Designing a nanobody against an archaeal thioredoxin

The target, an archaeal thioredoxin: MAYKTLTPDNFTNLVNDSKVPVIIDFFADWCGPCKLMTPIFDKLSNVYDGKLNFLKLDTDAHPELAGRFSVQGIPSLIVLNNGSEVGRIVGFAPEQILKQRIDSIIKGL

The starting nanobody, numbered sequentially like the target: QVQLVESGGGLVQVGGSLRLSCVVSGSSISGYSMGWYRQAPGKRREMVADIDSDGSTKYAGSVKGRFTISRDNAKKTSYLQMNNVKPEDTGVYYCKLETNVMRWGQGTQVTVSS

Every structure and binding change described here is a computer prediction, not a measurement.

How would the nanobody replacements Glu98→Tyr, Asn100→Tyr and Met102→Trp change the interaction with the target? They are predicted to weaken it greatly. In the starting design, our current lead, these CDR3 loop residues all make contact. Glu98 hydrogen-bonds to the backbone of target Gly32, and Asn100 to that of Phe92. Met102 lies against target Trp30, Cys31, Pro33 and Ile74. The mutant has no reliable placement, perhaps because three aromatic rings crowd the loop.

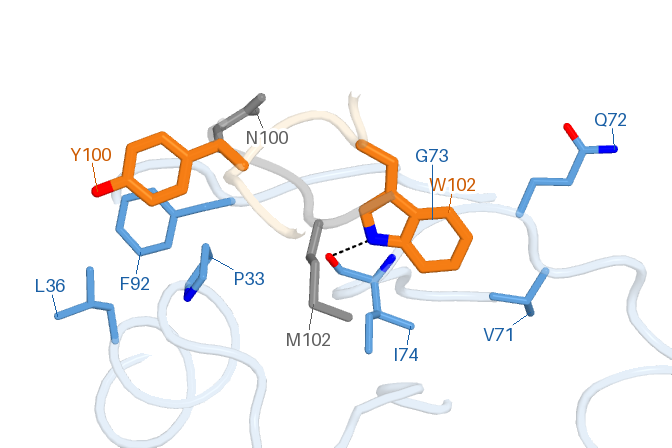
Asn100→Tyr and Met102→Trp near target Pro33, Ile74 and Phe92, with old side chains gray, new ones orange and target residues blue. Here and below, any dashes link polar atoms that lie close in one sampled model; the discussion ignores those that don't recur across predictions.

Does the mutant with Asn100→Phe, Met102→Lys and Arg103→Tyr bind more tightly than the current lead? No, far less tightly in the prediction. Arg103 only grazes the target, but phenylalanine cannot supply Asn100's side-chain hydrogen bond, and lysine brings charge to a largely nonpolar patch. Either might explain why no dependable complex emerges.

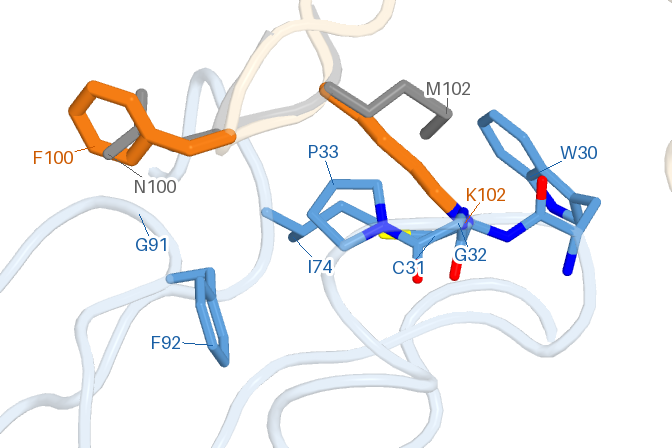
Asn100→Phe and Met102→Lys, overlaid on the lead's pose, near target Trp30, Pro33 and Phe92.

Does the mutant with Asn100→Phe, Val101→Ile and Met102→Ser bind less well than the current lead? Yes, it is predicted to bind much less well. The lead's Val101 nestles against target Gly73, Ile74, Val90 and Gly91. Three adjacent contact residues change together and the mutant's position is uncertain, so none can be singled out.

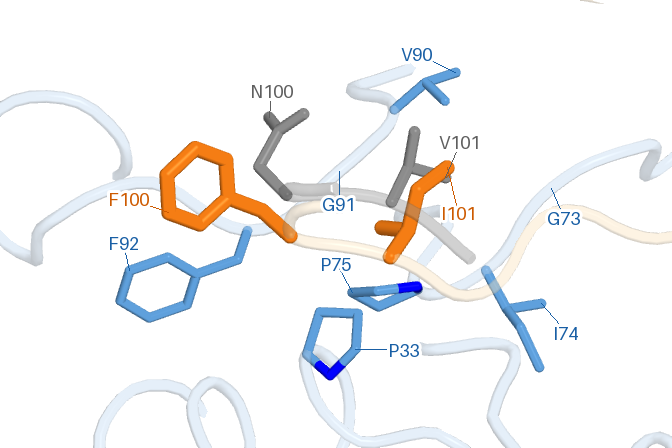
Asn100→Phe and Val101→Ile, overlaid on the lead's pose, near target Ile74, Val90 and Phe92.

Do Thr99→Ser, Val101→Ala and Arg103→Ser gain or lose affinity relative to the current lead? They lose a great deal of predicted affinity. Position 99 still just brushes target Pro33, while the smaller Ala101 only skims the pocket. Nanobody Trp104 gains a backbone hydrogen bond with target Gln72, but Glu98 loses its contacts, and the salt bridge from framework Arg44 to target Asp58 disappears.

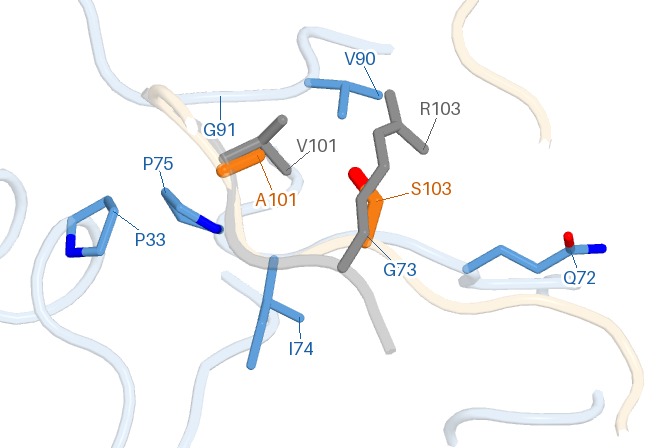
Val101→Ala and Arg103→Ser near target Gln72, Gly73, Ile74 and Val90.

What is the expected affinity change for Lys96→His, Thr99→Phe and Arg103→Met? A large decrease. His96 rests on target Trp30 as lysine did, and positions 99 and 103 stay peripheral. Nanobody Arg44 and Arg45 gain contacts with target Asp60, while Glu98 loses its hydrogen bond and Met102 its packing on target Ile74. These shifts do not readily explain so large a drop.

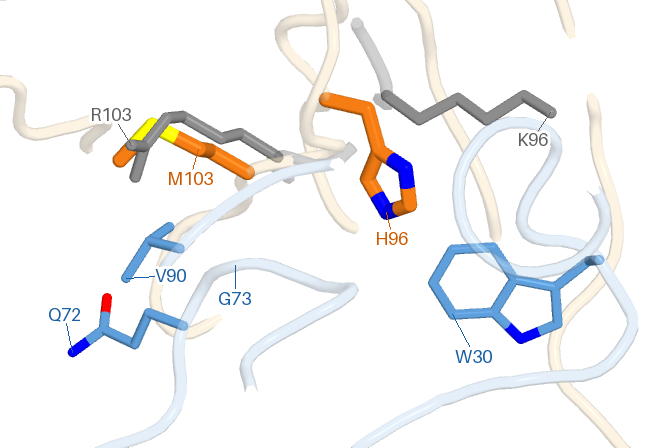
Arg103→Met and Lys96→His near target Trp30, Gln72 and Gly73.

How would Lys96→Arg, Asn100→Tyr and Met102→Leu alter the interaction? They would weaken it, according to the prediction. Arg96 keeps contact with target Trp30. Tyr100 leans on target Gly91 and retains the backbone pairing with Phe92, but asparagine's side-chain bond is gone. Leu102 no longer packs against target Pro33 or Ile74, and nanobody Arg45 leaves Trp30. Together these losses may outweigh Trp104's new contacts.

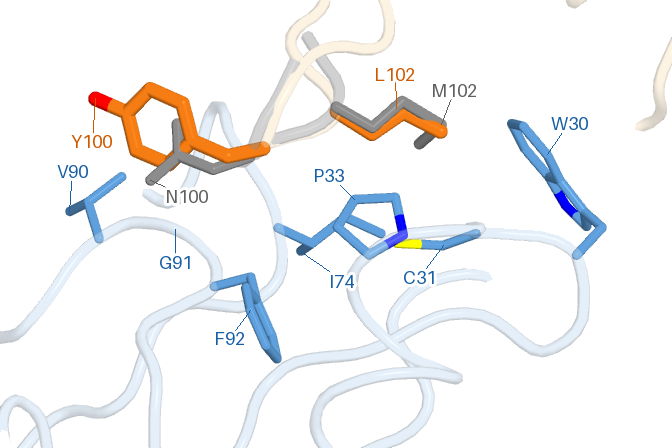
Met102→Leu and Asn100→Tyr near target Trp30, Gly91 and Phe92.

Do Lys96→Tyr, Thr99→Phe and Val101→Ser give tighter binding than the current lead? No, predicted binding is far looser, with no trustworthy pose. Serine puts a hydroxyl where valine met target Ile74 and Val90, which may be costly, though the two new rings could also disturb the loop.

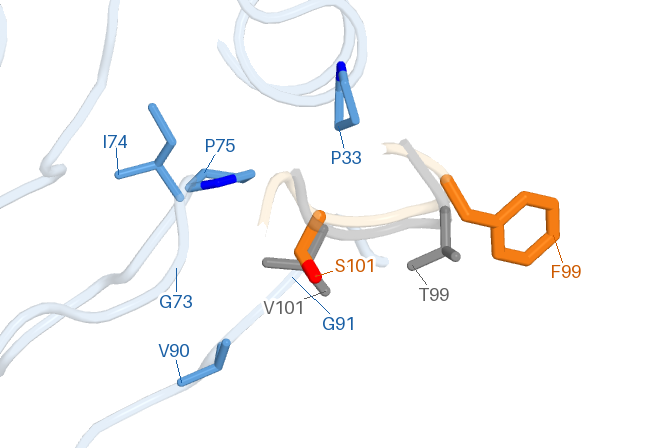
Val101→Ser and Thr99→Phe near target Pro33, Ile74 and Val90.

Does the mutant with Thr99→Ile, Asn100→Tyr and Arg103→Gln bind less well than the current lead? Yes, far less well in the model, which cannot place it reliably. Of the three original residues, only Asn100 engages the target closely, so losing its side-chain bond to target Phe92 is a plausible contributor.

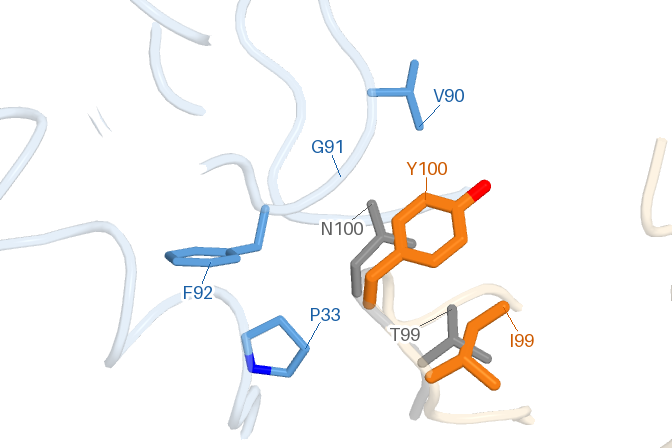
Asn100→Tyr and Thr99→Ile near target Pro33, Gly91 and Phe92.

Is affinity gained or lost with Glu98→Ala, Val101→Phe and Met102→Val? Much is lost, by prediction. Phe101 keeps valine's partners and adds target Pro75, but Ala98 makes no lasting contact and Val102 stops packing against target Ile74. Nanobody Arg45 also leaves target Trp30. A fuller pocket at 101 does not rescue this combination.

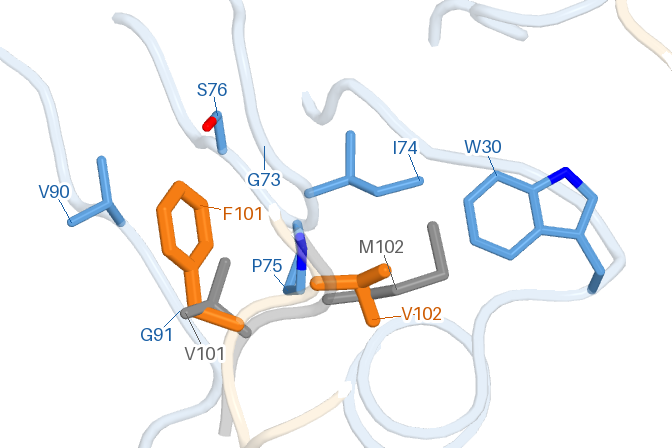
Val101→Phe and Met102→Val near target Trp30, Ile74, Pro75 and Val90.

What affinity change is expected for Val101→Thr with Met102→Ser? A steep decrease, and no convincing pose. Threonine has roughly valine's shape but is polar, and serine lacks methionine's reach. Putting hydroxyls at both nonpolar contacts around target Ile74 may be too much at once.

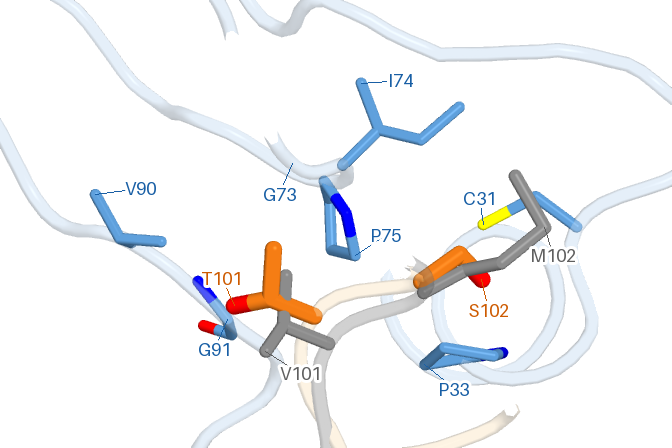
Val101→Thr and Met102→Ser, overlaid on the lead's pose, near target Pro33, Ile74 and Val90.

How would Lys96→Ile and Arg103→Leu affect the interaction? They are predicted to strengthen it, and this mutant becomes the current lead. Ile96 only brushes target Trp30, where lysine packed, and Leu103 stays peripheral. Nanobody Arg44 and Arg45 gain contacts with target Asp60, and Asn100 with Gly91, while Glu98 loses its contacts and Met102 its packing on target Ile74. Similar shifts accompanied a loss in the His96 mutant, so the contacts leave this gain unexplained.

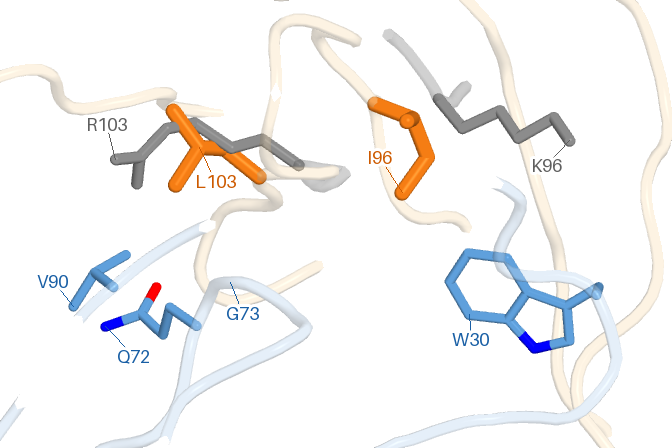
Arg103→Leu and Lys96→Ile near target Trp30, Gln72 and Gly73.

Does adding Val101→Asn and Met102→Val make the current lead bind more tightly? No, much less tightly in the prediction. Of valine's four partners, Asn101 keeps only target Gly91, suggesting that an amide suits this pocket poorly. Val102 loses target Pro33, and nanobody Arg45 lets go of target Trp30 and Asp60.

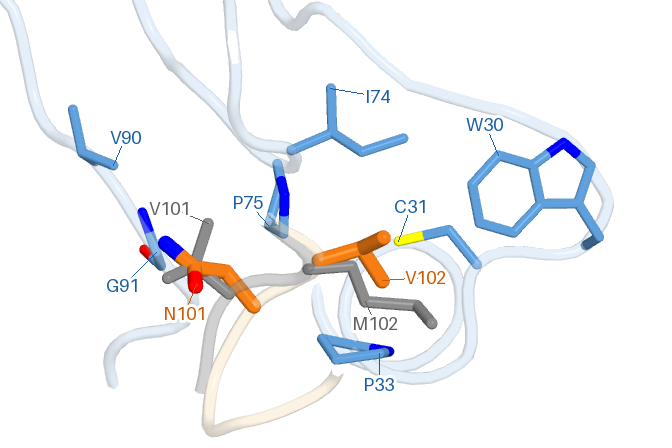
Met102→Val and Val101→Asn near target Trp30, Pro33 and Gly91.

Does the mutant with Ser28→Thr, Ser56→Asn and Met102→Ser bind less well than the current lead? No, it is predicted to bind about as well, and the lead stays. Positions 28 and 56, in CDR1 and CDR2, make no steady contact before or after. Ser102 gives up target Cys31 and Pro33 but keeps Trp30 and the backbone hydrogen bond with Ile74. Methionine thus seems dispensable here, so the earlier Ser102 losses cannot be pinned on serine alone.

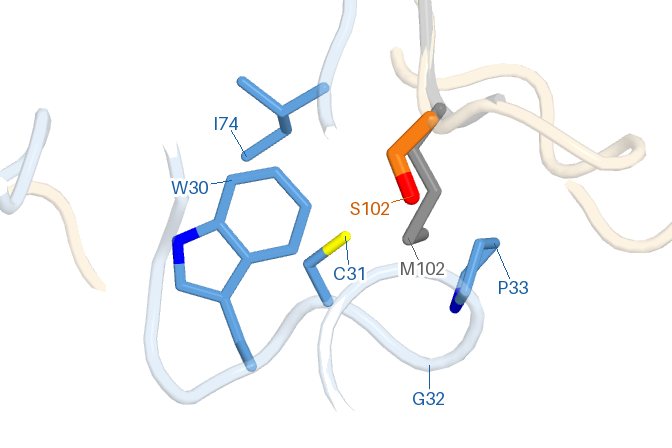
Met102→Ser near target Trp30, Cys31, Pro33 and Ile74.

Do Thr99→Ser, Val101→Ala and Leu103→Glu gain or lose affinity against the current lead? They gain predicted affinity, and all three are carried forward into a new lead. Ser99 and Ala101 touch the target only lightly, but Glu103 settles against target Gly73, and the backbone of nanobody Trp104 gains a hydrogen bond to target Gln72. The same Ser99 and Ala101 fared badly alongside Lys96 and Ser103, so their effect appears to depend on positions 96 and 103.

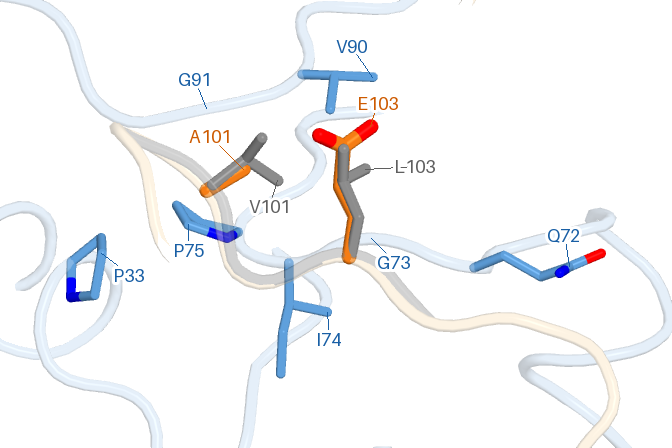
Val101→Ala and Leu103→Glu near target Gln72, Gly73, Ile74 and Val90.

What is the expected affinity change for Asn100→Lys with Glu103→Leu? A decrease. Lys100 keeps the backbone pairing with target Phe92 but loses the side-chain bond, and its positive charge sits near the target's Arg101, which probably repels it. Leu103 merely grazes target Gly73, and Trp104's newly gained bond to target Gln72 disappears.

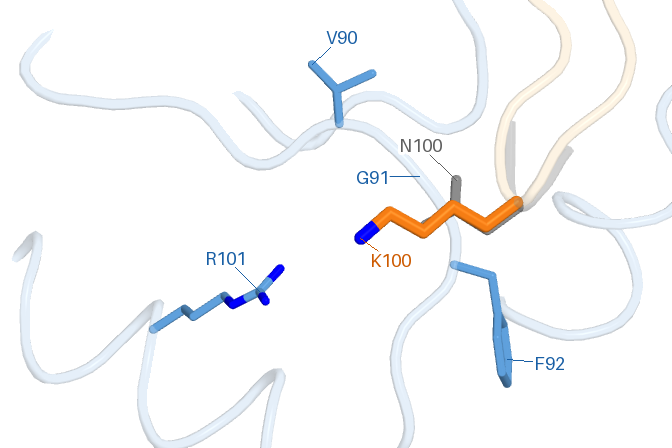
Asn100→Lys near target Gly91, Phe92 and Arg101.

How would Ser99→Pro, Asn100→Tyr and Ala101→Glu change the interaction? They would sharply weaken it in the prediction, leaving no reliable pose. Proline restricts the backbone, tyrosine removes the amide that bonds to target Phe92, and glutamate brings charge toward target Ile74 and Val90. Any of these could contribute.

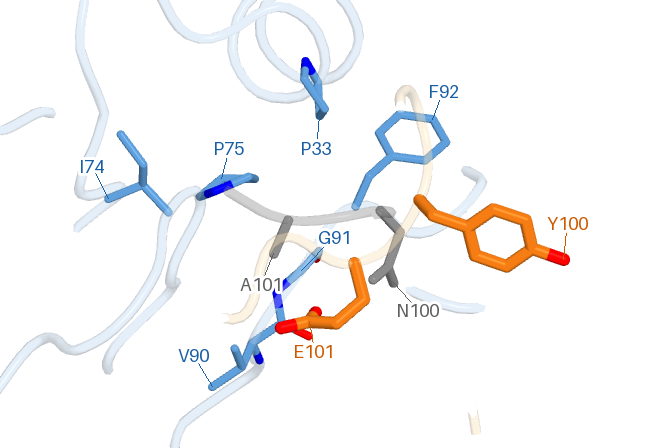
Asn100→Tyr and Ala101→Glu near target Ile74, Val90 and Phe92.

Does the mutant with Asn100→Val and Glu103→Asp bind more tightly than the current lead? No, it is predicted to bind far less tightly. Val100 keeps the contact with target Gly91 and the backbone pairing with Phe92, but its side chain cannot hydrogen-bond. Asp103 preserves the charge yet only brushes target Gly73, and Trp104 again loses a bond to target Gln72. Glutamate's length may therefore matter.

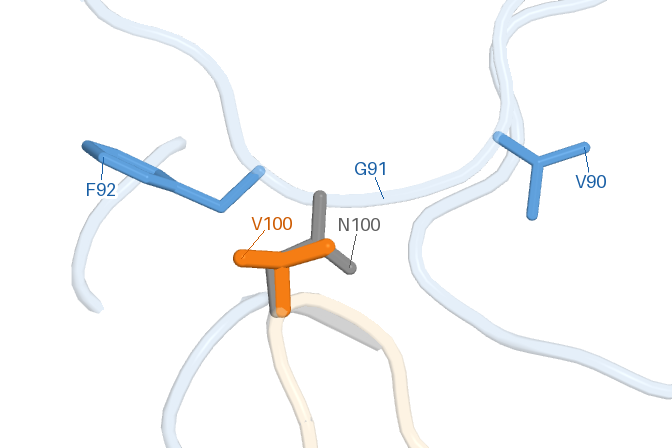
Asn100→Val near target Val90, Gly91 and Phe92.

Does the mutant with Ser99→Gly, Ala101→Met and Glu103→Tyr bind less well than the current lead? Yes, far less well by prediction, and its placement is uncertain. Glycine may loosen the loop, methionine is much bulkier than alanine, and tyrosine displaces the glutamate that lay against target Gly73. Their effects cannot be separated.

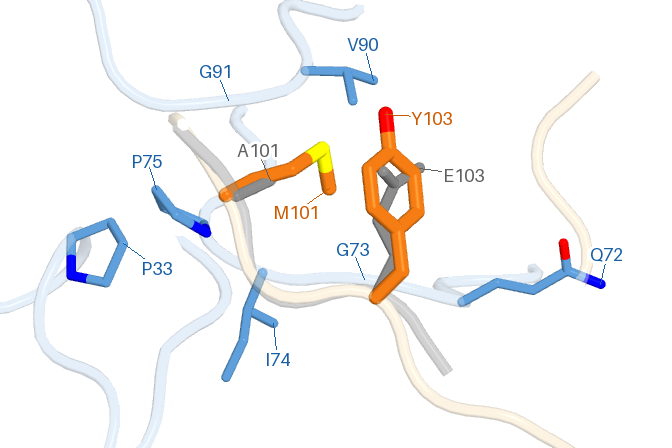
Ala101→Met and Glu103→Tyr near target Gly73, Ile74 and Val90.

The best design overall carries Lys96→Ile, Thr99→Ser, Val101→Ala and Arg103→Glu. It has a confidently modelled interface and is predicted to bind far better than the starting nanobody.

Its sequence: QVQLVESGGGLVQVGGSLRLSCVVSGSSISGYSMGWYRQAPGKRREMVADIDSDGSTKYAGSVKGRFTISRDNAKKTSYLQMNNVKPEDTGVYYCILESNAMEWGQGTQVTVSS

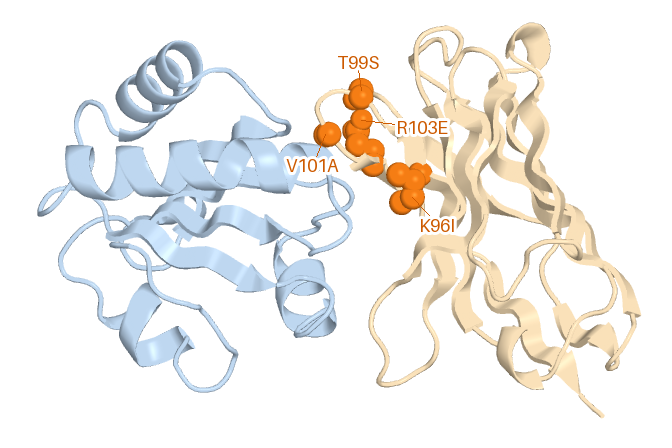
The whole final complex, with the target pale blue, the nanobody pale orange and side chains that differ from the start as orange spheres.

What, then, does this target want from a binder? The predictions favor a CDR3 that makes backbone hydrogen bonds from position 100 to target Phe92, from 102 to Ile74 and from 104 to Gln72. They favor surrounding target Trp30 with nanobody Tyr37, Arg45, Met102 and Trp104, and pairing nanobody Arg44 with the acidic target residues Asp29 and Asp58. Those framework residues were never varied, so their importance is inferred from contacts.

Among the loop's side chains, the predictions favor asparagine at 100, whose amide bonds to the backbone of target Phe92. Every mutant replacing it did worse, though always with other replacements. Position 101 does best small and nonpolar, and 102 takes methionine, with serine tolerated in one setting. Ile96, Ser99 and Glu103 are favored together with Ala101. The predictions argue against aromatic rings at 99 or 100, lysine at 100 near the target's Arg101, and polar, charged or bulky side chains at nanobody position 101.